Q: A histidine lies among acidic and hydrophobic side chains at this site. Whose surface is it?

A: It belongs to an XRE-family helix-turn-helix transcriptional regulator from Streptosporangiaceae, and the binder is a nanobody. All structures and outcomes here are computed, and none is backed by experiment.

Q: The target reads: MTTRQVVAPGRLNQNPKAVRRQRLIAGLSQKALAEKAGVSANHMCNIERGHRSASVEMLHRIATALECDIEGLLAE

The starting nanobody, numbered sequentially rather than by an antibody scheme, reads: DVQLVESGGGLVQPGGSLRLSCAASESFFSGKAAAWYRQGPGEQRELVAVITSSGKTYYADSVKGRFTISRDNAKNMVYLLMSNLRPEDTAVYYCNRNNQPPWGQGTQVTVSS

Substitutions are always in the binder. In Ser54Gly + Tyr58Asn, both in CDR2, the serine hydrogen-bonds to target Glu76 and the tyrosine rests on target Asn13, Val56 and Leu74. Which should bind more tightly, variant or start?

A: The start, which remains the working design. The variant has no reliable pose, perhaps because it gives up both a hydrogen bond and hydrophobic cover.

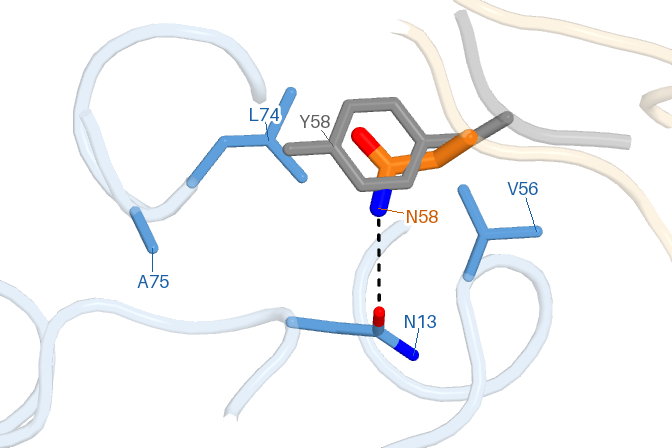
Tyr58Asn by target Asn13, Val56 and Leu74, with the old side chain gray, the new orange and the target blue. The close-ups each come from a single predicted structure, whose polar contacts are dashed; the text counts only contacts that most of the models share.

Q: In Val50Tyr + Thr52Asn, the CDR2 valine sits against target Val56 and Ile70, and the threonine grazes target Glu71, Leu74 and Glu76. Upgrade or downgrade?

A: A large predicted downgrade. No convincing pose emerges; the bulkier pair may not fit.

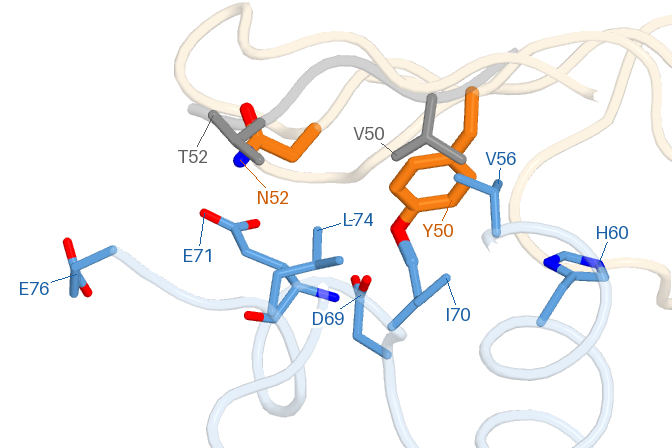
Val50Tyr + Thr52Asn near target Val56, Ile70 and Glu71.

Q: Take Gly31Thr + Asn98Ser. The CDR1 glycine skims target Glu71, and the CDR3 asparagine has no steady partner. True or false: predicted binding weakens.

A: False; it is about equal. Thr31 skims the same glutamate and Ser98 brushes target Asp69, so both seem peripheral.

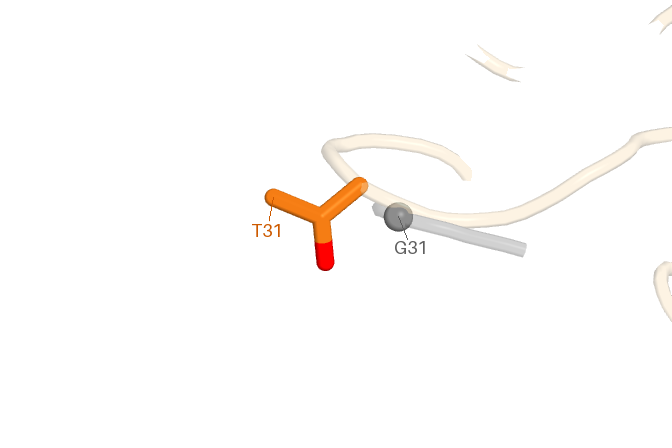
Gly31Thr, with no target residue close enough to draw.

Q: Gly31Arg + Gln100Asn replaces that glycine and a CDR3 glutamine grazing target Thr64 and Glu67. Does binding stay intact?

A: Yes, essentially untouched in the model. Arg31 hardly reaches target Glu71, and Asn100 has no lasting contact. Binder Lys32 gains a salt bridge to target Asp69, without evident benefit.

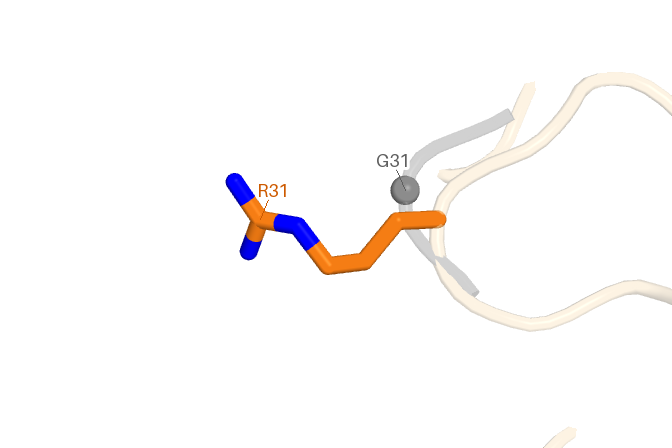
Gly31Arg, with no target residue within drawing distance.

Q: In CDR2, Lys56 hydrogen-bonds to the backbone of target Glu76, and Tyr59 brushes target Val56 and Glu57. Should Lys56Arg + Tyr59Ser go into affinity maturation?

A: Optional; predicted binding is unaffected. Arg56 bonds to the backbone of target Ala75 and Glu76, probably doing much the same job, while Ser59 just grazes target Val56.

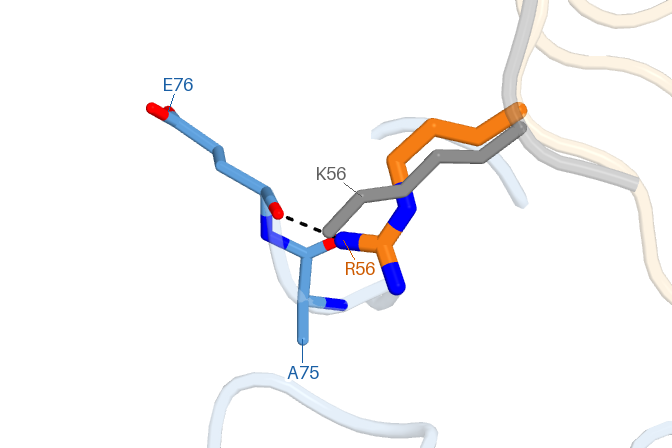
Lys56Arg beside target Ala75 and Glu76.

Q: Characterise Lys32Asn + Thr52Tyr + Tyr58Phe. The lysine leans on target Asp69, the threonine skims target Glu71, and the tyrosine covers target Val56 and Leu74.

A: Strongly unfavourable, by prediction, with no trustworthy pose. Crowding at binder position 52 is plausible, but the substitutions cannot be separated.

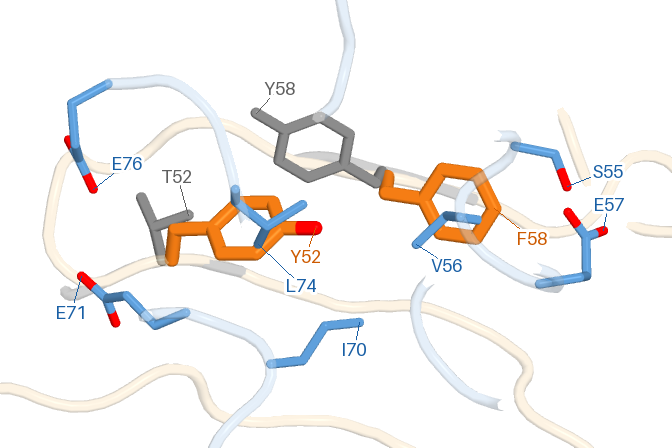
Tyr58Phe and Thr52Tyr laid onto the earlier pose, near target Val56, Glu71 and Leu74.

Q: Lys32Gly + Arg97Lys + Asn99Gly alters that lysine, a CDR3 arginine grazing target Asp69, and an asparagine against target His60. Which binds better, variant or working design?

A: Neither; they look equivalent in the model. All three new residues touch the target only faintly, suggesting the old side chains contribute little.

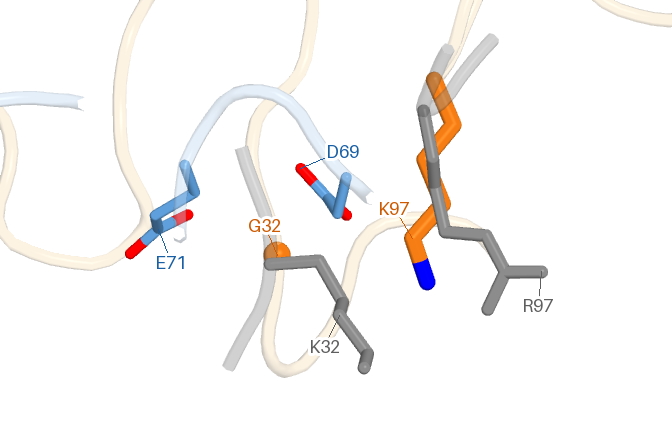
Lys32Gly and Arg97Lys near target Asp69 and Glu71.

Q: Lys32Gly + Tyr59Ile removes the lysine from target Asp69 and the tyrosine from beside target Val56 and Glu57. Upgrade or downgrade?

A: A predicted sideways move. Both new residues merely brush the target, and binder Arg97 gains a salt bridge to target Asp69, possibly compensating.

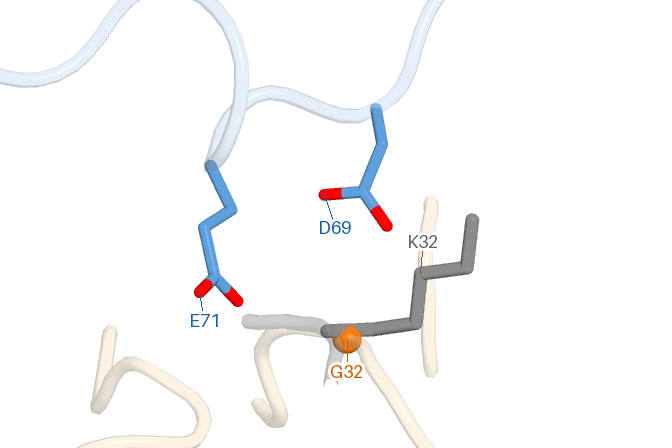
Lys32Gly near target Asp69 and Glu71.

Q: In Ser53Asn + Gln100Arg, the CDR2 serine hydrogen-bonds to target Glu71 through backbone and side chain, and the glutamine skims target Thr64 and Glu67. True or false: binding suffers.

A: False; it is expected to hold level. Asn53 loses those bonds while Arg100 forms a salt bridge with target Asp69, so the two may cancel.

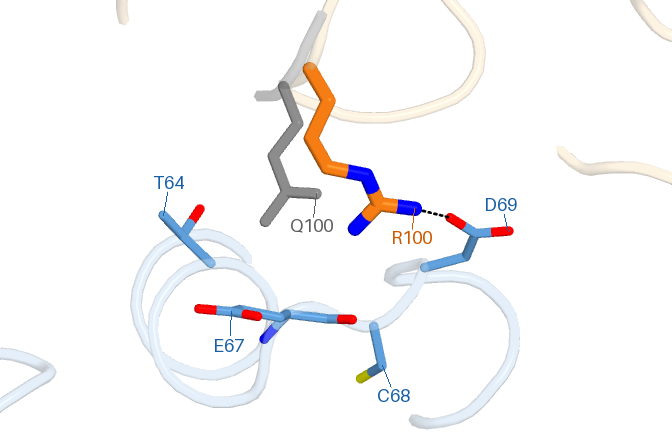
Gln100Arg near target Thr64, Glu67 and Asp69.

Q: Consider Ala33Asp + Tyr58Leu + Asn99Leu. The CDR1 alanine touches target Glu71 and bonds to it through its backbone, the tyrosine covers target Asn13, Val56 and Leu74, and the asparagine meets target His60. Does binding survive?

A: Yes, and it is predicted to improve, making this the working design. The pose shifts. Leu58 nestles against target Val56, Ile70 and Leu74, and Leu99 against target His60. Asp33 bonds to the backbone of target Ile70, though uncomfortably near the like-charged Asp69.

Binder Thr52 and Ser54 now hydrogen-bond to target Glu71, while Ser53's backbone bond and the framework's hold on target Glu57 are lost. Better hydrophobic fit may help, but no single substitution can claim the credit.

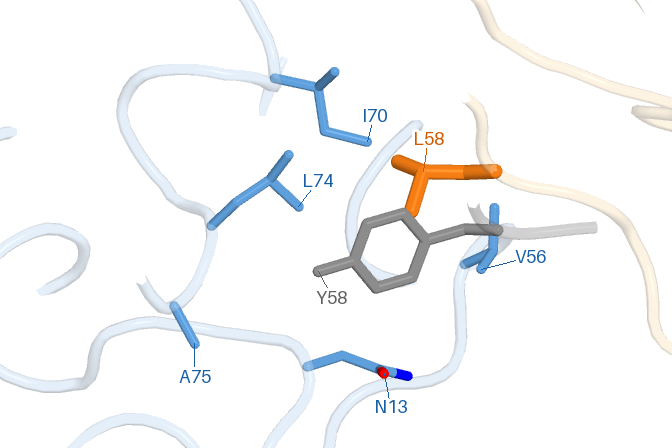
Tyr58Leu among target Val56, Ile70 and Leu74.

Q: Asp33Ser + Tyr59Trp replaces that aspartate by target Asp69 and Ile70, and the tyrosine grazing target Val56. Should it go into maturation?

A: Yes; it seems to boost predicted binding and becomes the working design. Ser33 hydrogen-bonds to target Asp69 through backbone and side chain, while Trp59 still only grazes. Binder Ala60 regains target Glu57, and Leu58 leaves target Ile70. Trading repulsion for hydrogen bonds is the likely gain.

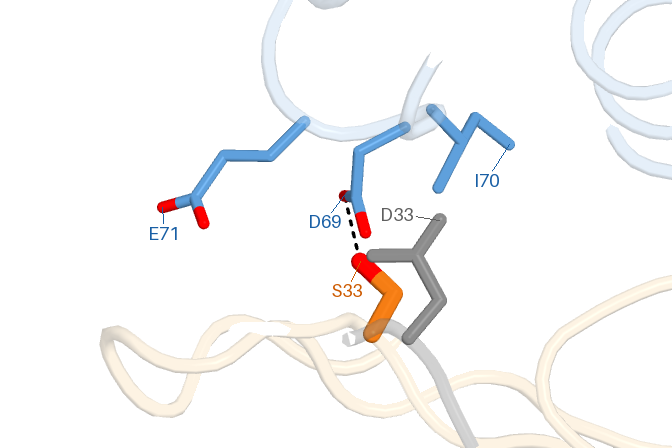
Asp33Ser beside target Asp69, Ile70 and Glu71.

Q: Characterise Thr52Ala + Leu58Asn + Leu99Arg. The threonine bonds to target Glu71, Leu58 covers target Val56 and Leu74, and Leu99 lies on target His60, Arg61 and Thr64.

A: Very unfavourable in the model, and no dependable pose remains. A hydroxyl and two hydrophobic contacts go at once, and target Arg61 might repel the new arginine.

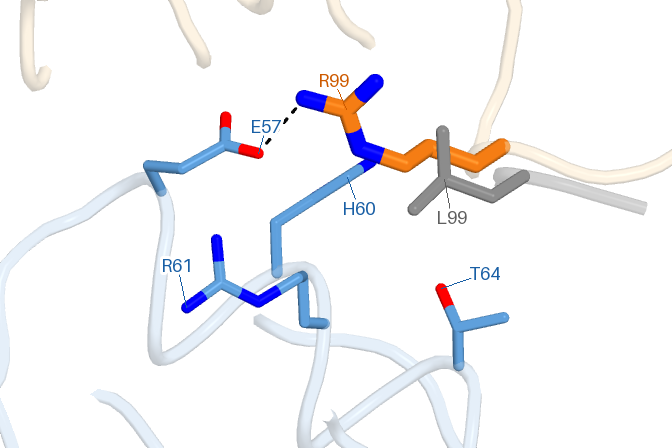
Leu99Arg near target Glu57, His60, Arg61 and Thr64.

Q: In Ser33Glu + Val50Ala, the serine bonds to target Asp69 and the valine now just skims target His60 and Ile70. Which binds more tightly, variant or working design?

A: The working design, by a wide predicted margin. Glu33 bonds to target His60 and the Ile70 backbone but brings negative charge back beside Asp69. Ala50 has no steady contact, and binder Ser53 and Lys56 lose their bonds to target Glu71 and Ala75. Since aspartate is tolerated at position 33, glutamate's length or the smaller residue 50 may matter too.

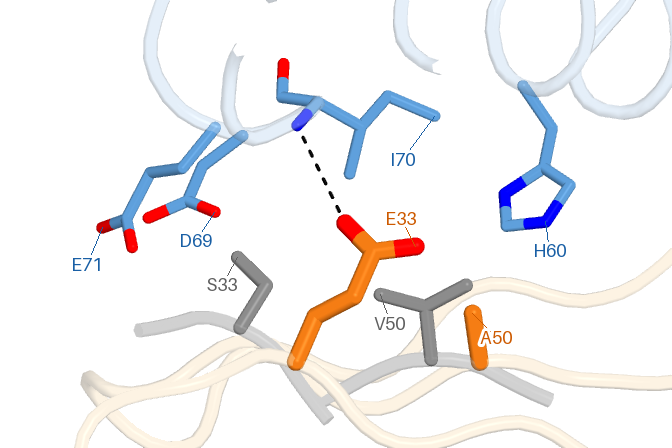
Ser33Glu + Val50Ala near target His60, Asp69, Ile70 and Glu71.

Q: Leu58Glu + Arg97Lys changes the leucine on target Val56 and Leu74, and an arginine now brushing target His60. Upgrade or downgrade?

A: A predicted downgrade. Lys97 brushes the same histidine and Glu58 keeps the leucine's neighbours, but binder Thr52 loses its bond to target Glu71. A carboxylate probably sits poorly on that oily patch.

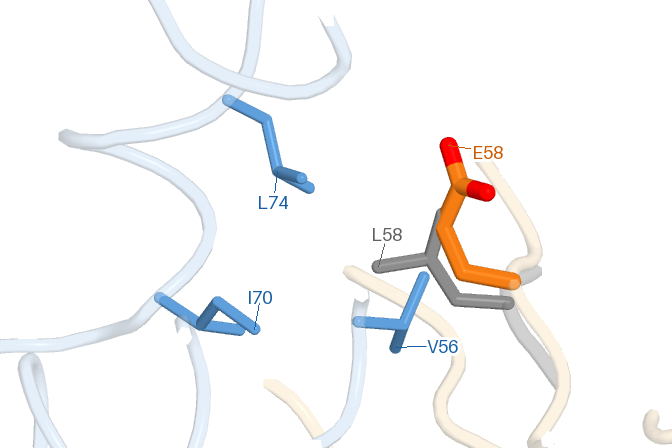
Leu58Glu against target Val56, Ile70 and Leu74.

Q: Leu58Tyr + Leu99Val swaps the leucines on target Val56 and Leu74 and on target His60, Arg61 and Thr64. True or false: binding weakens.

A: True, and greatly, by prediction. Tyr58 keeps those neighbours and bonds to the backbone of target Ala75, but binder Lys56 loses that bond, and Thr52 and Ser54 lose theirs to target Glu71. Val99 reaches only target His60. The ring, accommodated in the starting pose, may dislodge CDR2 in this one.

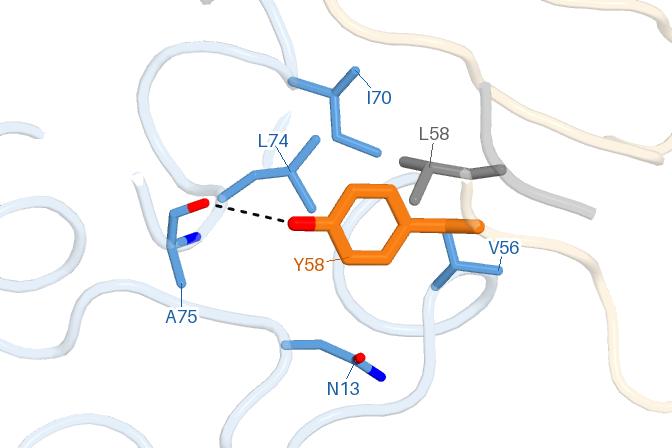
Leu58Tyr near target Val56, Leu74 and Ala75.

Q: In Ser33Asn + Leu58Glu + Asn98Gln, the serine bonds to target Asp69, the leucine covers target Val56 and Leu74, and the asparagine grazes target His60 and Thr64. Is binding left intact?

A: No, it is predicted to be badly impaired, with no credible pose. Glu58 is again suspect, and losing Ser33's hydroxyl may compound the harm.

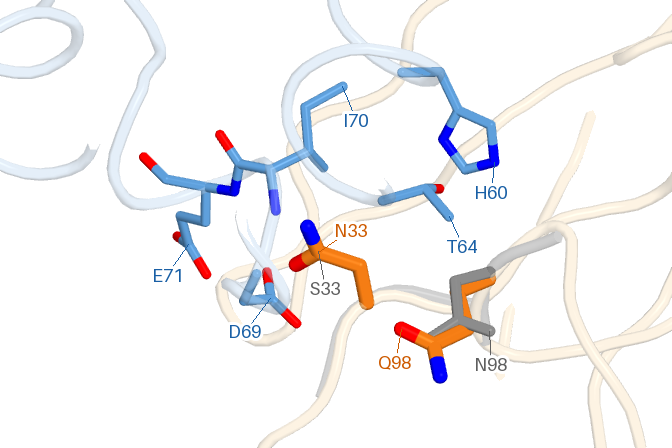
Ser33Asn and Asn98Gln laid onto the earlier pose, near target His60, Thr64 and Asp69.

Q: Ser53Gly + Lys56Arg replaces a serine bonded to target Glu71 and a lysine bonded to the backbone of target Ala75. Should it go into maturation?

A: Yes; predicted binding rises, and it becomes the working design. The backbones of Gly53 and Ser54 both bond to target Glu71, while Arg56 keeps the Ala75 bond and lies along target Leu74. Glycine may let the loop close around the carboxylate. Lys56Arg appears in a neutral round earlier, so its share is uncertain.

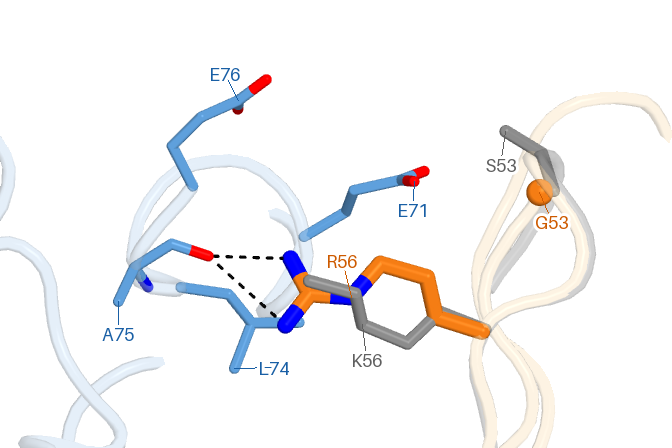
Ser53Gly + Lys56Arg near target Glu71, Leu74 and Ala75.

Q: Which design is best overall?

A: This last one, predicted to bind far better than the start, with a confidently modelled interface. It carries Ala33Ser + Ser53Gly + Lys56Arg + Tyr58Leu + Tyr59Trp + Asn99Leu and reads: DVQLVESGGGLVQPGGSLRLSCAASESFFSGKSAAWYRQGPGEQRELVAVITGSGRTLWADSVKGRFTISRDNAKNMVYLLMSNLRPEDTAVYYCNRNLQPPWGQGTQVTVSS

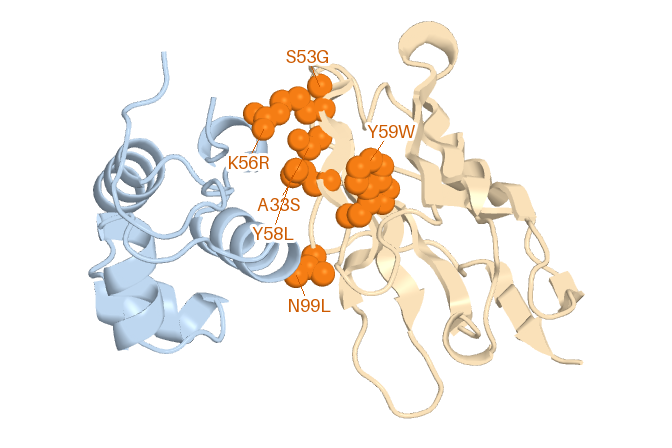
The final complex, target pale blue and binder pale orange, with side chains that differ from the start as orange spheres.

Q: What does this target want from a binder?

A: The predictions favor small, neutral hydrogen-bond donors at its acids: binder Ser33 for target Asp69, and Thr52, Gly53 and Ser54 around target Glu71. They favor leucine at binder position 58 over target Val56 and Leu74, with binder Arg56 reaching the target's Ala75 backbone. Target His60 is covered by binder Leu99 and framework Tyr37 and Leu47, while binder Gln100 rests on target Thr64.

Extra salt bridges to target Asp69 bring no evident predicted gain. Judging from combined substitutions, the things to avoid are replacing binder Val50 or Thr52, placing a polar or aromatic residue at position 58 in this pose, and exchanging Ser33 for something larger or acidic.